# Side-chain swaps at the interface of a minibinder and frataxin

The surface covered by the binder was a face of the β-sheet of frataxin from *Anaeramoeba flamelloides*, together with its bordering loops and a flanking helical region. It presented a mixture of aromatic, aliphatic, polar and charged side chains. All structures and binding effects described here were computed rather than measured, and they may be mistaken.

Target sequence: MKATSREIFSTPTEEPLTSQSNNFSEIERESFSKEMITEEYQPIYSEDRHTLVNFSQLAEKKLKELLTYLRQFEDDFISYDENYETFLEKGLLSIFFSLKGNYIINKHSGTQKIWFVSPLSGNDTFFYDCKVSNWINSEGQNLDQRLENELEIIIGKH

Starting minibinder, 85 residues: MKKEIELLEKILKLVEKIIKEGPNAKDNEEIKEKLKEAEKIAEKFGKSQEGRAPMIKLNNLYGDIESLEAFAKMVKRQIKKLKKQ

Backbone model:
Amino acid sequence: MKATSREIFSTPTEEPLTSQSNNFSEIERESFSKEMITEEYQPIYSEDRHTLVNFSQLAEKKLKELLTYLRQFEDDFISYDENYETFLEKGLLSIFFSLKGNYIINKHSGTQKIWFVSPLSGNDTFFYDCKVSNWINSEGQNLDQRLENELEIIIGKH
Amino acid sequence: MKKEIELLEKILKLVEKIIKEGPNAKDNEEIKEKLKEAEKIAEKFGKSQEGRAPMIKLNNLYGDIESLEAFAKMVKRQIKKLKKQ
Repeated sequence: MKATSREIFSTPTEEPLTSQSNNFSEIERESFSKEMITEEYQPIYSEDRHTLVNFSQLAEKKLKELLTYLRQFEDDFISYDENYETFLEKGLLSIFFSLKGNYIINKHSGTQKIWFVSPLSGNDTFFYDCKVSNWINSEGQNLDQRLENELEIIIGKH
Repeated sequence: MKKEIELLEKILKLVEKIIKEGPNAKDNEEIKEKLKEAEKIAEKFGKSQEGRAPMIKLNNLYGDIESLEAFAKMVKRQIKKLKKQ
């Protein structure tokens, strides 16, 4: 459908309808306001760094880094919850607590973000910011710090 | 824990159906309704102090079928581990 070329901004467009037909994530709908949608989300380009970075490689690297962090403190998590388990495969990191629920942290190629599902705080999304070389959410929080803080709350850090 | 196993089994069946239907799953009204139902159940449990099931927005995984297969494998392992208790 090619409505009129200039009237798209005055009313919600087919994208909200498309997002509504998705019904899978309300976060995606807010993240895809019409003004921000582009067809080229695959490469993350930074003029300030004179580099072209690959989303998939950066996201998978981050998930492996998070797993390494989780393994450093595995004994603490197991002491809290003997059923504690981590799982990393194919761009998906899962952190299971039988006492609290399941974290799901996965790459999402369609939005070029890491999606974060927490039993404590719910859903969030993180994008790669080349200036800080890390994944941040819309409030500027680092993914690493967000997860570390929540896990400390879960196990009642001493 | 029995409620958590029941929720995980429902989620697993839904994910396996999505994997089987592939790209057409996003337009399937039955799948859409089951996702909405699963989300309500998970939210109810997540808000109670006894509820531990995470809210899982399965469309977060939909764009990557390999991630859906990994998720299904993970859920199967969790169900098995919970049943051993």

Each variant was made from, and compared with, the parent sequence, meaning the best design up to that point. Swaps always refer to the binder, and frataxin residues are marked as the target's.

## The helical face and the C-terminus

The complex formed by the target and the variant bearing R52H+A70F was predicted to be looser than that of the parent sequence. The swaps replaced a positive charge in helix 4 with an imidazole ring and a small side chain in helix 5 with a bulky aromatic one. Neither design could be placed reliably on the target, so no contacts explained the result. The starting design remained the parent.

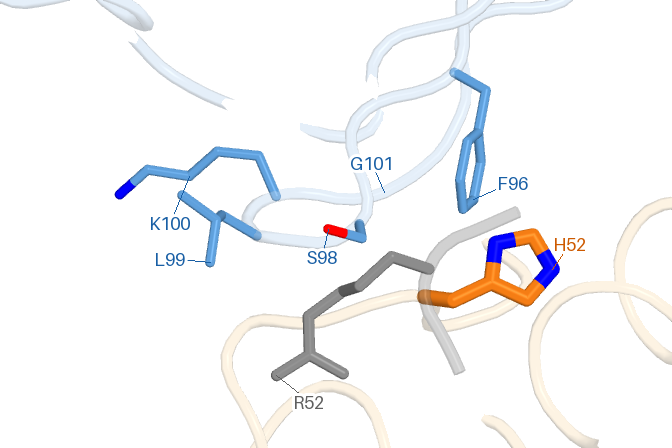
R52H near target F96, S98 and K100, with the old side chain in gray, the new one in orange and target residues in blue. Throughout, dashed lines are the polar contacts of just the one model drawn; the description keeps to bonds found in a majority of the models.

When Q78L+K81T was introduced into the parent sequence, predicted binding declined. Both swaps lay in helix 5, where leucine removed an amide capable of hydrogen bonding and threonine replaced a long, positively charged side chain. Threonine is also less suited to a helix, but with the binding mode uncertain before and after, the cause stayed open. The pair was dropped.

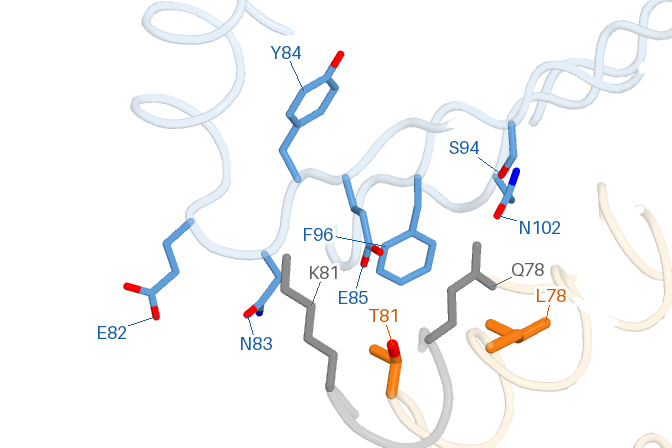
Q78L+K81T with target N83, E85, S94, F96 and N102.

Modeling suggested that K26M+R77L loosened binding relative to the parent sequence. This variant exchanged basic residues in helices 2 and 5 for hydrophobic ones. Its position on the target was again unresolved, so the loss could not be traced to a contact or to either swap, and neither was kept.

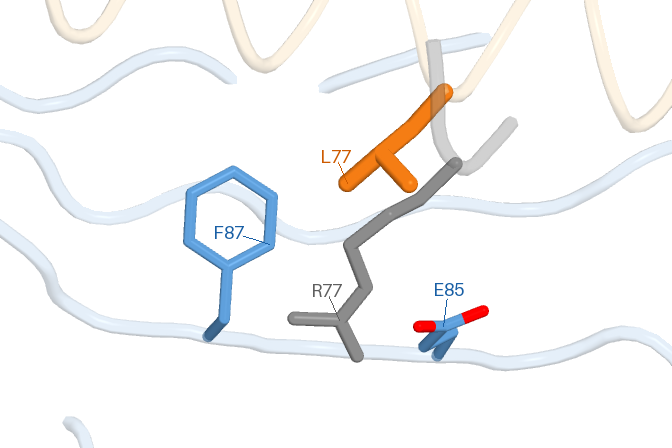
R77L with target E85 and F87.

With Q85L, predicted binding went up. The binder now adopted a credible pose, in which its C-terminal L85 grazed target N83 and S98. Leucine offered a nonpolar surface where glutamine had offered an amide, but such light contact was not enough to explain the gain. Q85L was carried forward in the parent sequence.

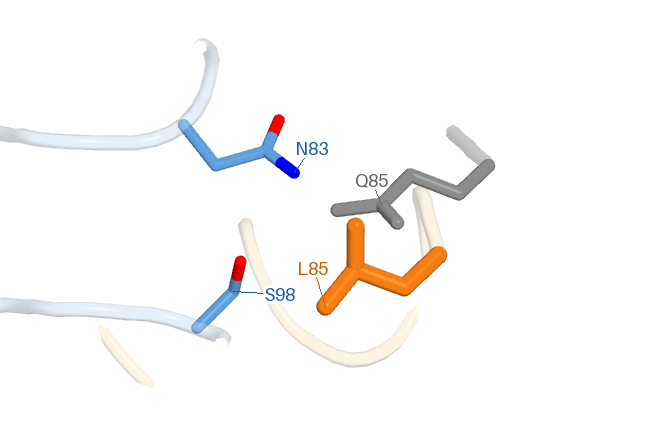
Q85L with target N83 and S98.

The sequence containing L61F+R77K was predicted to bind about as tightly as the parent. In helix 4, L61 had rested against target N106, whereas the larger F61 only brushed target N106 and H108. In helix 5, lysine preserved both the salt bridge that R77 had made with target E85 and its packing against target F87. The binder shifted, bringing R52 against target G101 and M74 against target S94, while D64 formed a hydrogen bond to target S109. These gains may have offset poorer packing at position 61. The parent was retained.

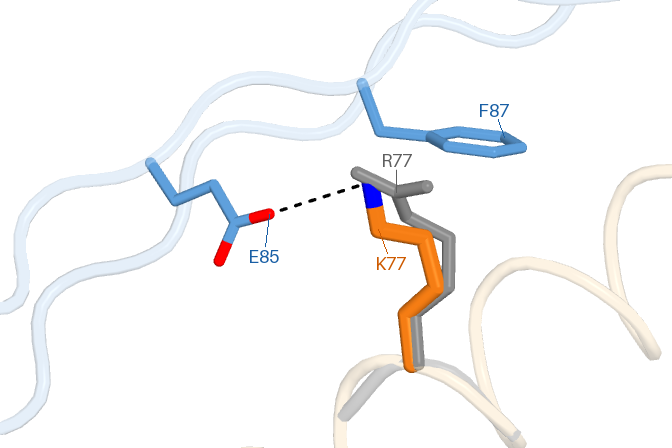
R77K with target E85 and F87, the old binder superposed on the new pose.

## The loop before helix 4 and the middle of the sheet

The complex with the variant bearing E50H+S67I was predicted to be far tighter than with the parent sequence. Neither original residue had made a lasting contact with the target. In the loop before helix 4, H50 now lay against target F96 and S98 and formed a hydrogen bond to the backbone of the latter. In helix 5, I67 settled against target G91, N106 and K107.

As the pose shifted, K57 gained packing against target I104 and N106 and a hydrogen bond to the latter, while K81 lost its bond to the backbone of target N83. Histidine plausibly suited a site offering both an aromatic ring and exposed backbone, and isoleucine could fill space beside a glycine. Their separate contributions were not resolved, and both entered the parent sequence.

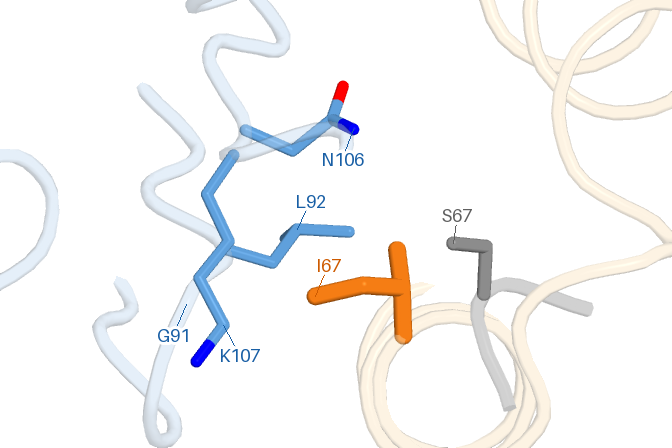
S67I with target G91, L92, N106 and K107, the old binder superposed on the new pose.

When K57A+L61N was introduced into the parent sequence, computed binding improved. Both positions lay in helix 4. K57 had reached target I104, N106 and V117, whereas alanine touched only target I104. The lysine's hydrogen bond to target N106 was replaced by one from N61, at a site where leucine had made only glancing contact. The binder also moved, so that Q49 bonded to the backbone of target L99 and K73 left target E89. A compact amide may have been a better partner for the target asparagine than a flexible lysine. Both swaps were carried forward.

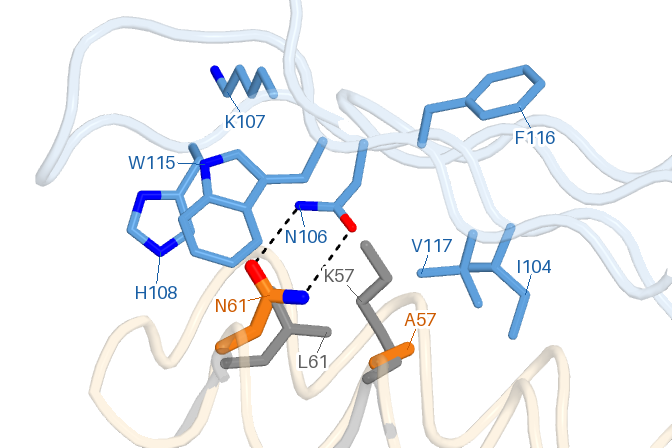
K57A+L61N with target I104, N106, H108, W115 and V117.

The modeled complex suggested that K26P+R77K left binding essentially unchanged. Position 26, in helix 2, made no persistent target contact as either lysine or proline. K77 still lay against target F87 but this time lacked the salt bridge to target E85. New packing of K73 against target E89 and of L85 against target N83 may have compensated, or the bridge may have contributed little. The pair was not adopted.

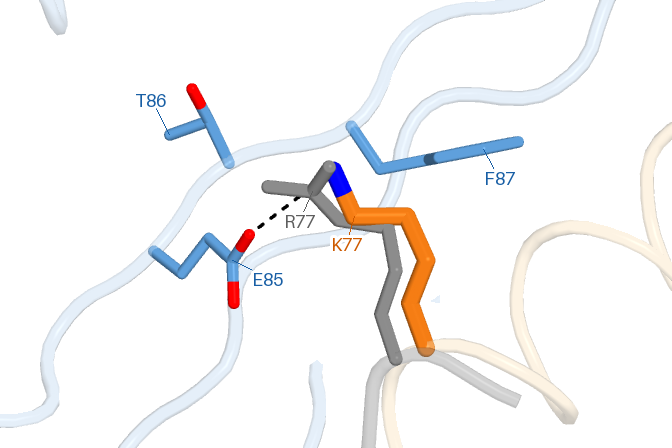
R77K with target E85, T86 and F87.

With I67V, predicted binding went down. Isoleucine had packed against target G91 and K107, while valine, one carbon smaller, met target N106 instead. Q49 also lost its hydrogen bond to the backbone of target L99. Because both residues are hydrophobic and β-branched, this single swap suggested that reach mattered at this helix 5 position. I67 was retained.

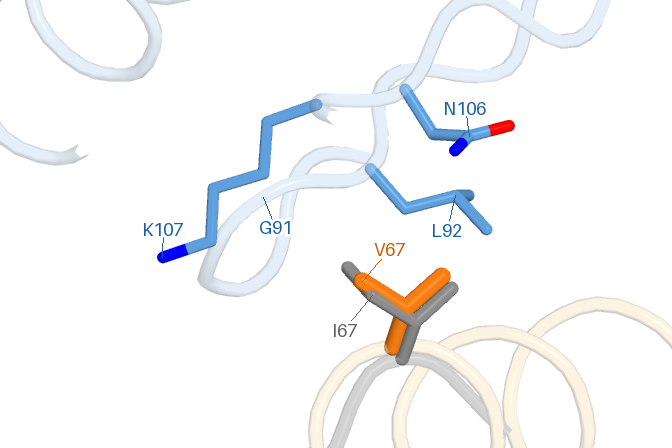
I67V with target G91, L92, N106 and K107.

The sequence containing Q49Y+A57L was predicted to bind more loosely than the parent. In the loop, Q49 had bonded to the backbone of target L99 and leaned on target K100, but tyrosine merely skimmed target G101. In helix 4, leucine contacted target I104 just as alanine had, finding no new partner for its added bulk. The lost loop contacts were a plausible cause, although the swaps were not separated. Neither was kept.

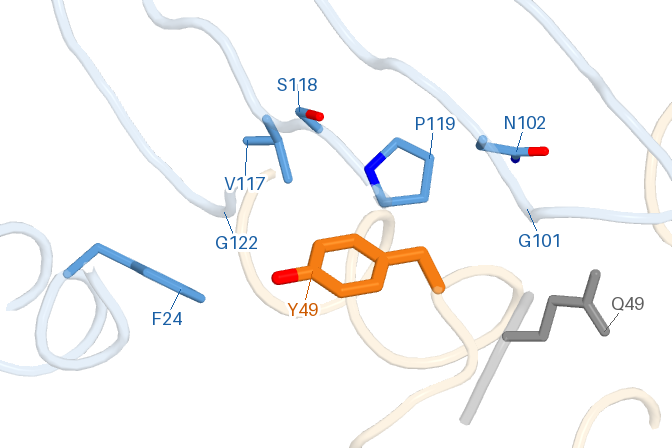
Q49Y with target G101, N102 and P119, the old binder superposed on the new pose.

The complex with the variant bearing A53G was expected to be about as tight as that of the parent sequence. A53, early in helix 4, had made faint contact with target N102, I104 and V117, and glycine kept a similarly faint contact with the last two. The methyl group therefore seemed to contribute little in this pose. The parent kept its alanine.

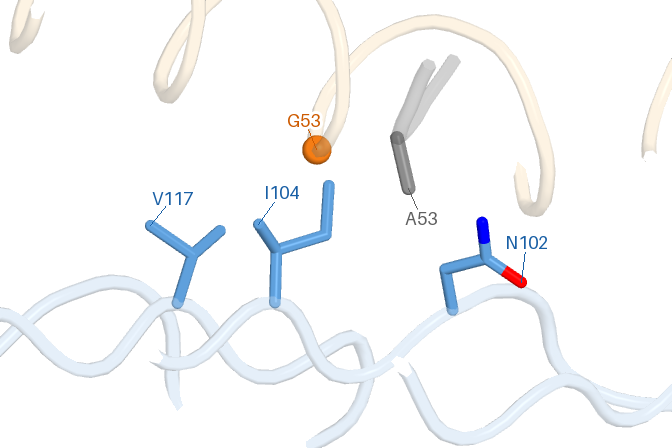
A53G with target N102, I104 and V117.

## The loop and the flanking target helix

When K47P+N59R was introduced into the parent sequence, predicted binding improved. Neither position had engaged the target consistently before. P47, in the loop, now lightly touched target K100 and P119, and R59, in helix 4, lay against target F24 in the flanking helix.

The pose shifted and the loop contacts rearranged. Q49 released target L99 and K100, S48 packed against target K100 and bonded to its backbone, and H50 gained a hydrogen bond to target N102. Proline may have restrained the loop in a useful shape, and the long, flat-ended arginine side chain is well suited to an aromatic neighbor. Neither swap was tested alone, and both were carried forward.

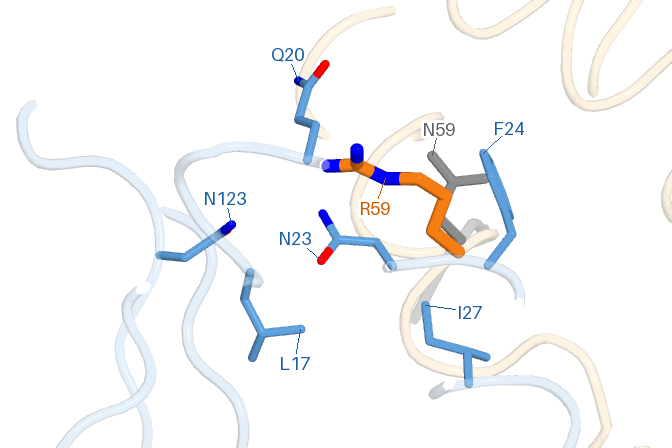
N59R with target N23, F24 and I27, the old binder superposed on the new pose.

The modeled complex suggested that R52E loosened binding relative to the parent sequence. Neither arginine nor glutamate held a stable target contact from this site near the start of helix 4. The binder nevertheless moved, S48 lost its packing and backbone hydrogen bond with target K100, and H50 lost its bond to target N102. The charge reversal may have acted indirectly, through longer-range electrostatics or the shape of the adjacent loop. R52 was retained.

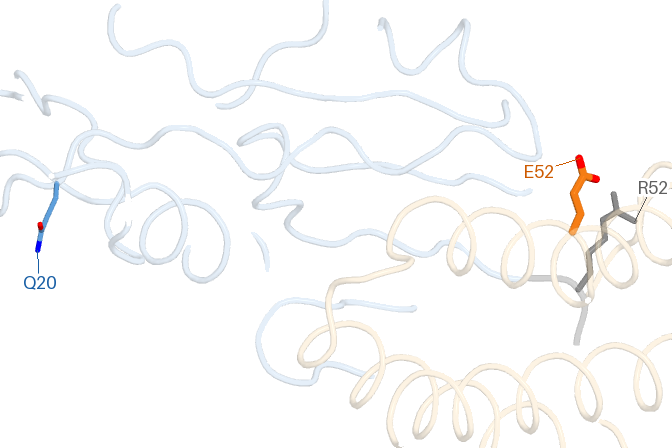
R52E with target Q20.

With Q49P, computed binding went down. Q49 had no regular target partner in this parent, and proline gained packing against target K100. In the shifted pose, however, S48 lost its hold on that same lysine, and the hydrogen bond from H50 to target N102 disappeared. Proline restricts the backbone and lacks an amide hydrogen, so it may have kept its neighbors from their bonding geometry. The swap was dropped.

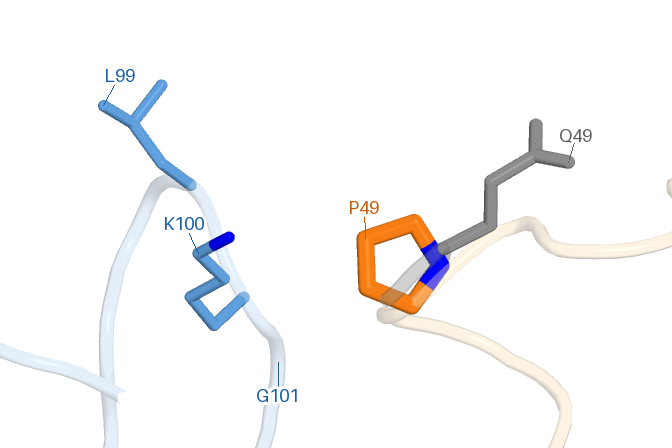
Q49P with target L99, K100 and G101.

The sequence containing Q49P+R52E was predicted to bind more loosely than the parent. Unlike the glutamine it replaced, P49 grazed target K100, G101 and N102, while position 52 still had no stable partner. L85 gained packing against target S98, but S48 parted from target K100 and H50 from target G101. Each swap had been unfavorable alone, and combining them did not restore the loop contacts. The parent was unchanged.

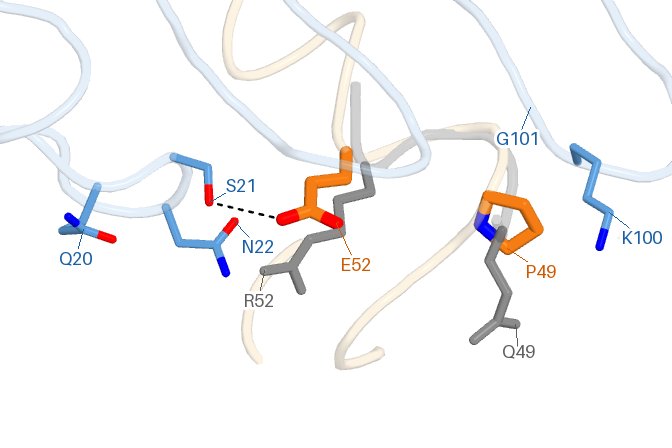
Q49P+R52E with target Q20, K100 and G101.

## Helices 4 and 5 over the sheet

The complex with the variant bearing R52E+F71L was predicted to be looser than with the parent sequence. In helix 5, leucine preserved the contact of F71 with target L92, and A70 joined it there. Position 52 again made no lasting contact. As the binder shifted, Q49 regained target K100 and the backbone of target L99, while S48 lost target K100 and H50 lost target G101. R52E alone could have accounted for the decline, so the effect of F71L remained uncertain. Neither swap was kept.

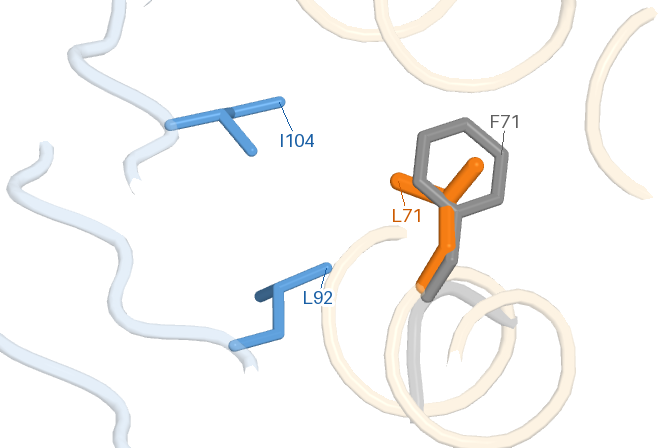
F71L with target L92 and I104.

When R52E+A53P was introduced into the parent sequence, predicted binding declined. A53 had packed against target N102, whereas proline met target P119, and position 52 remained without a steady partner. In the altered pose, Q49 reached target K100, I56 packed against target N123, and N60 formed a hydrogen bond to that asparagine. These additions apparently did not make up for the lost bonds from S48 to target K100 and from H50 to target N102, losses also seen with R52E alone. The pair was dropped.

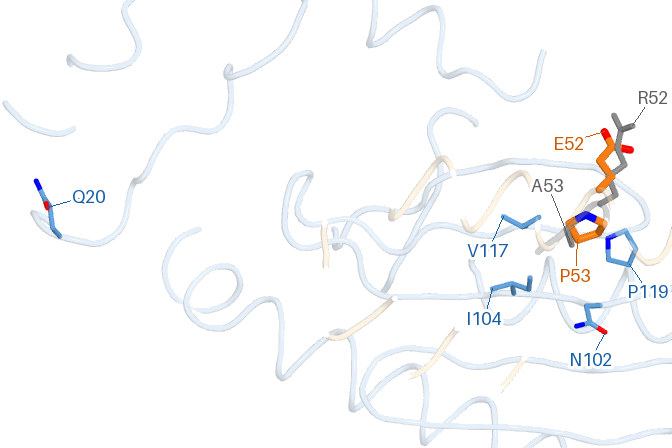
R52E+A53P with target Q20, N102, I104, V117 and P119.

The modeled complex suggested that N61S greatly loosened binding relative to the parent sequence. Asparagine had formed a hydrogen bond from helix 4 to target N106, which serine scarcely reached. The binder shifted, losing the bonds from S48 to the backbone of target K100 and from H50 to target N102, along with the packing of R59 against target F24. I56 gained contact with target N123, and L85 with target S98. Serine, although polar, was probably too short to maintain a bond that helped to position the whole binder. N61 was retained.

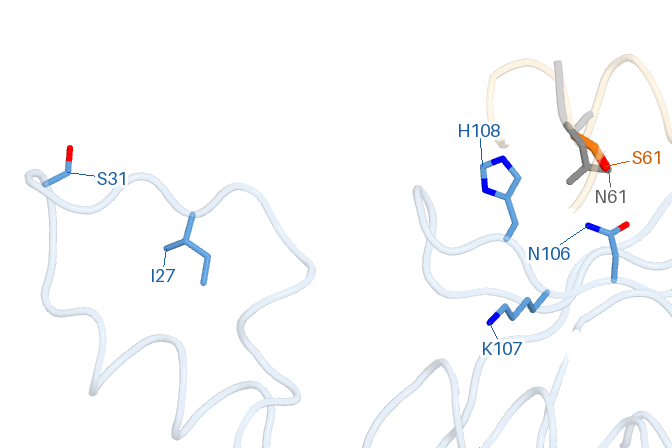
N61S with target N106, K107 and H108.

## The assembled interface

The best design overall carried K47P+E50H+K57A+N59R+L61N+S67I+Q85L. It had a confidently modeled interface and was predicted to bind far more tightly than the starting design.

Final sequence: MKKEIELLEKILKLVEKIIKEGPNAKDNEEIKEKLKEAEKIAEKFGPSQHGRAPMIALRNNYGDIEILEAFAKMVKRQIKKLKKL

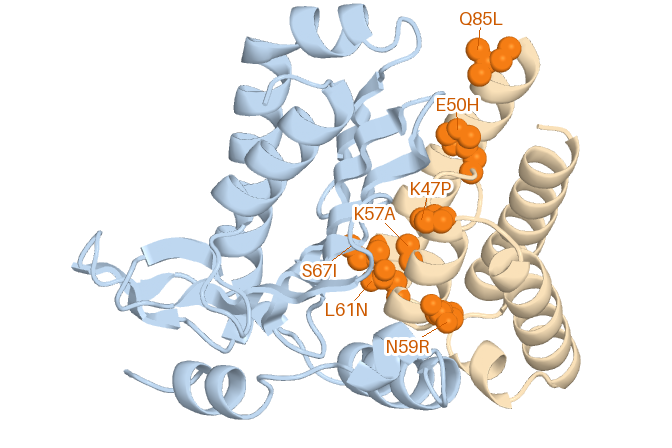
The whole final complex, with the target in pale blue, the binder in pale orange and side chains that differ from the start as orange spheres.

Over the middle of the sheet, the predictions favored an asparagine at binder position 61, able to hydrogen bond with target N106, and an isoleucine at position 67, long enough to reach target G91 and K107. Single swaps supported both. At the margins they favored a histidine at 50 against target F96 and the nearby backbone, an arginine at 59 against target F24, a proline at 47 and a leucine at 85. The residues at 47, 50 and 59, like the small alanine at 57 over target I104, were supported only as members of pairs.

Unchanged helix 5 residues supplied much of the remaining modeled interface. The hydrophobic F71, M74 and L82 together covered target F87, L92, F96 and I104, Q78 formed hydrogen bonds to target S94 and N102, and the basic K73, R77 and K81 paired with target E89 or E85. Lysine at 77 and glycine at 53 appeared tolerable but brought no predicted gain.

The predictions disfavored shortening the side chain at 61 or 67, placing glutamate at 52, or placing proline at 49. More generally, they favored keeping the loop hydrogen bonds from S48 and H50 to the target over gaining extra packing at their expense.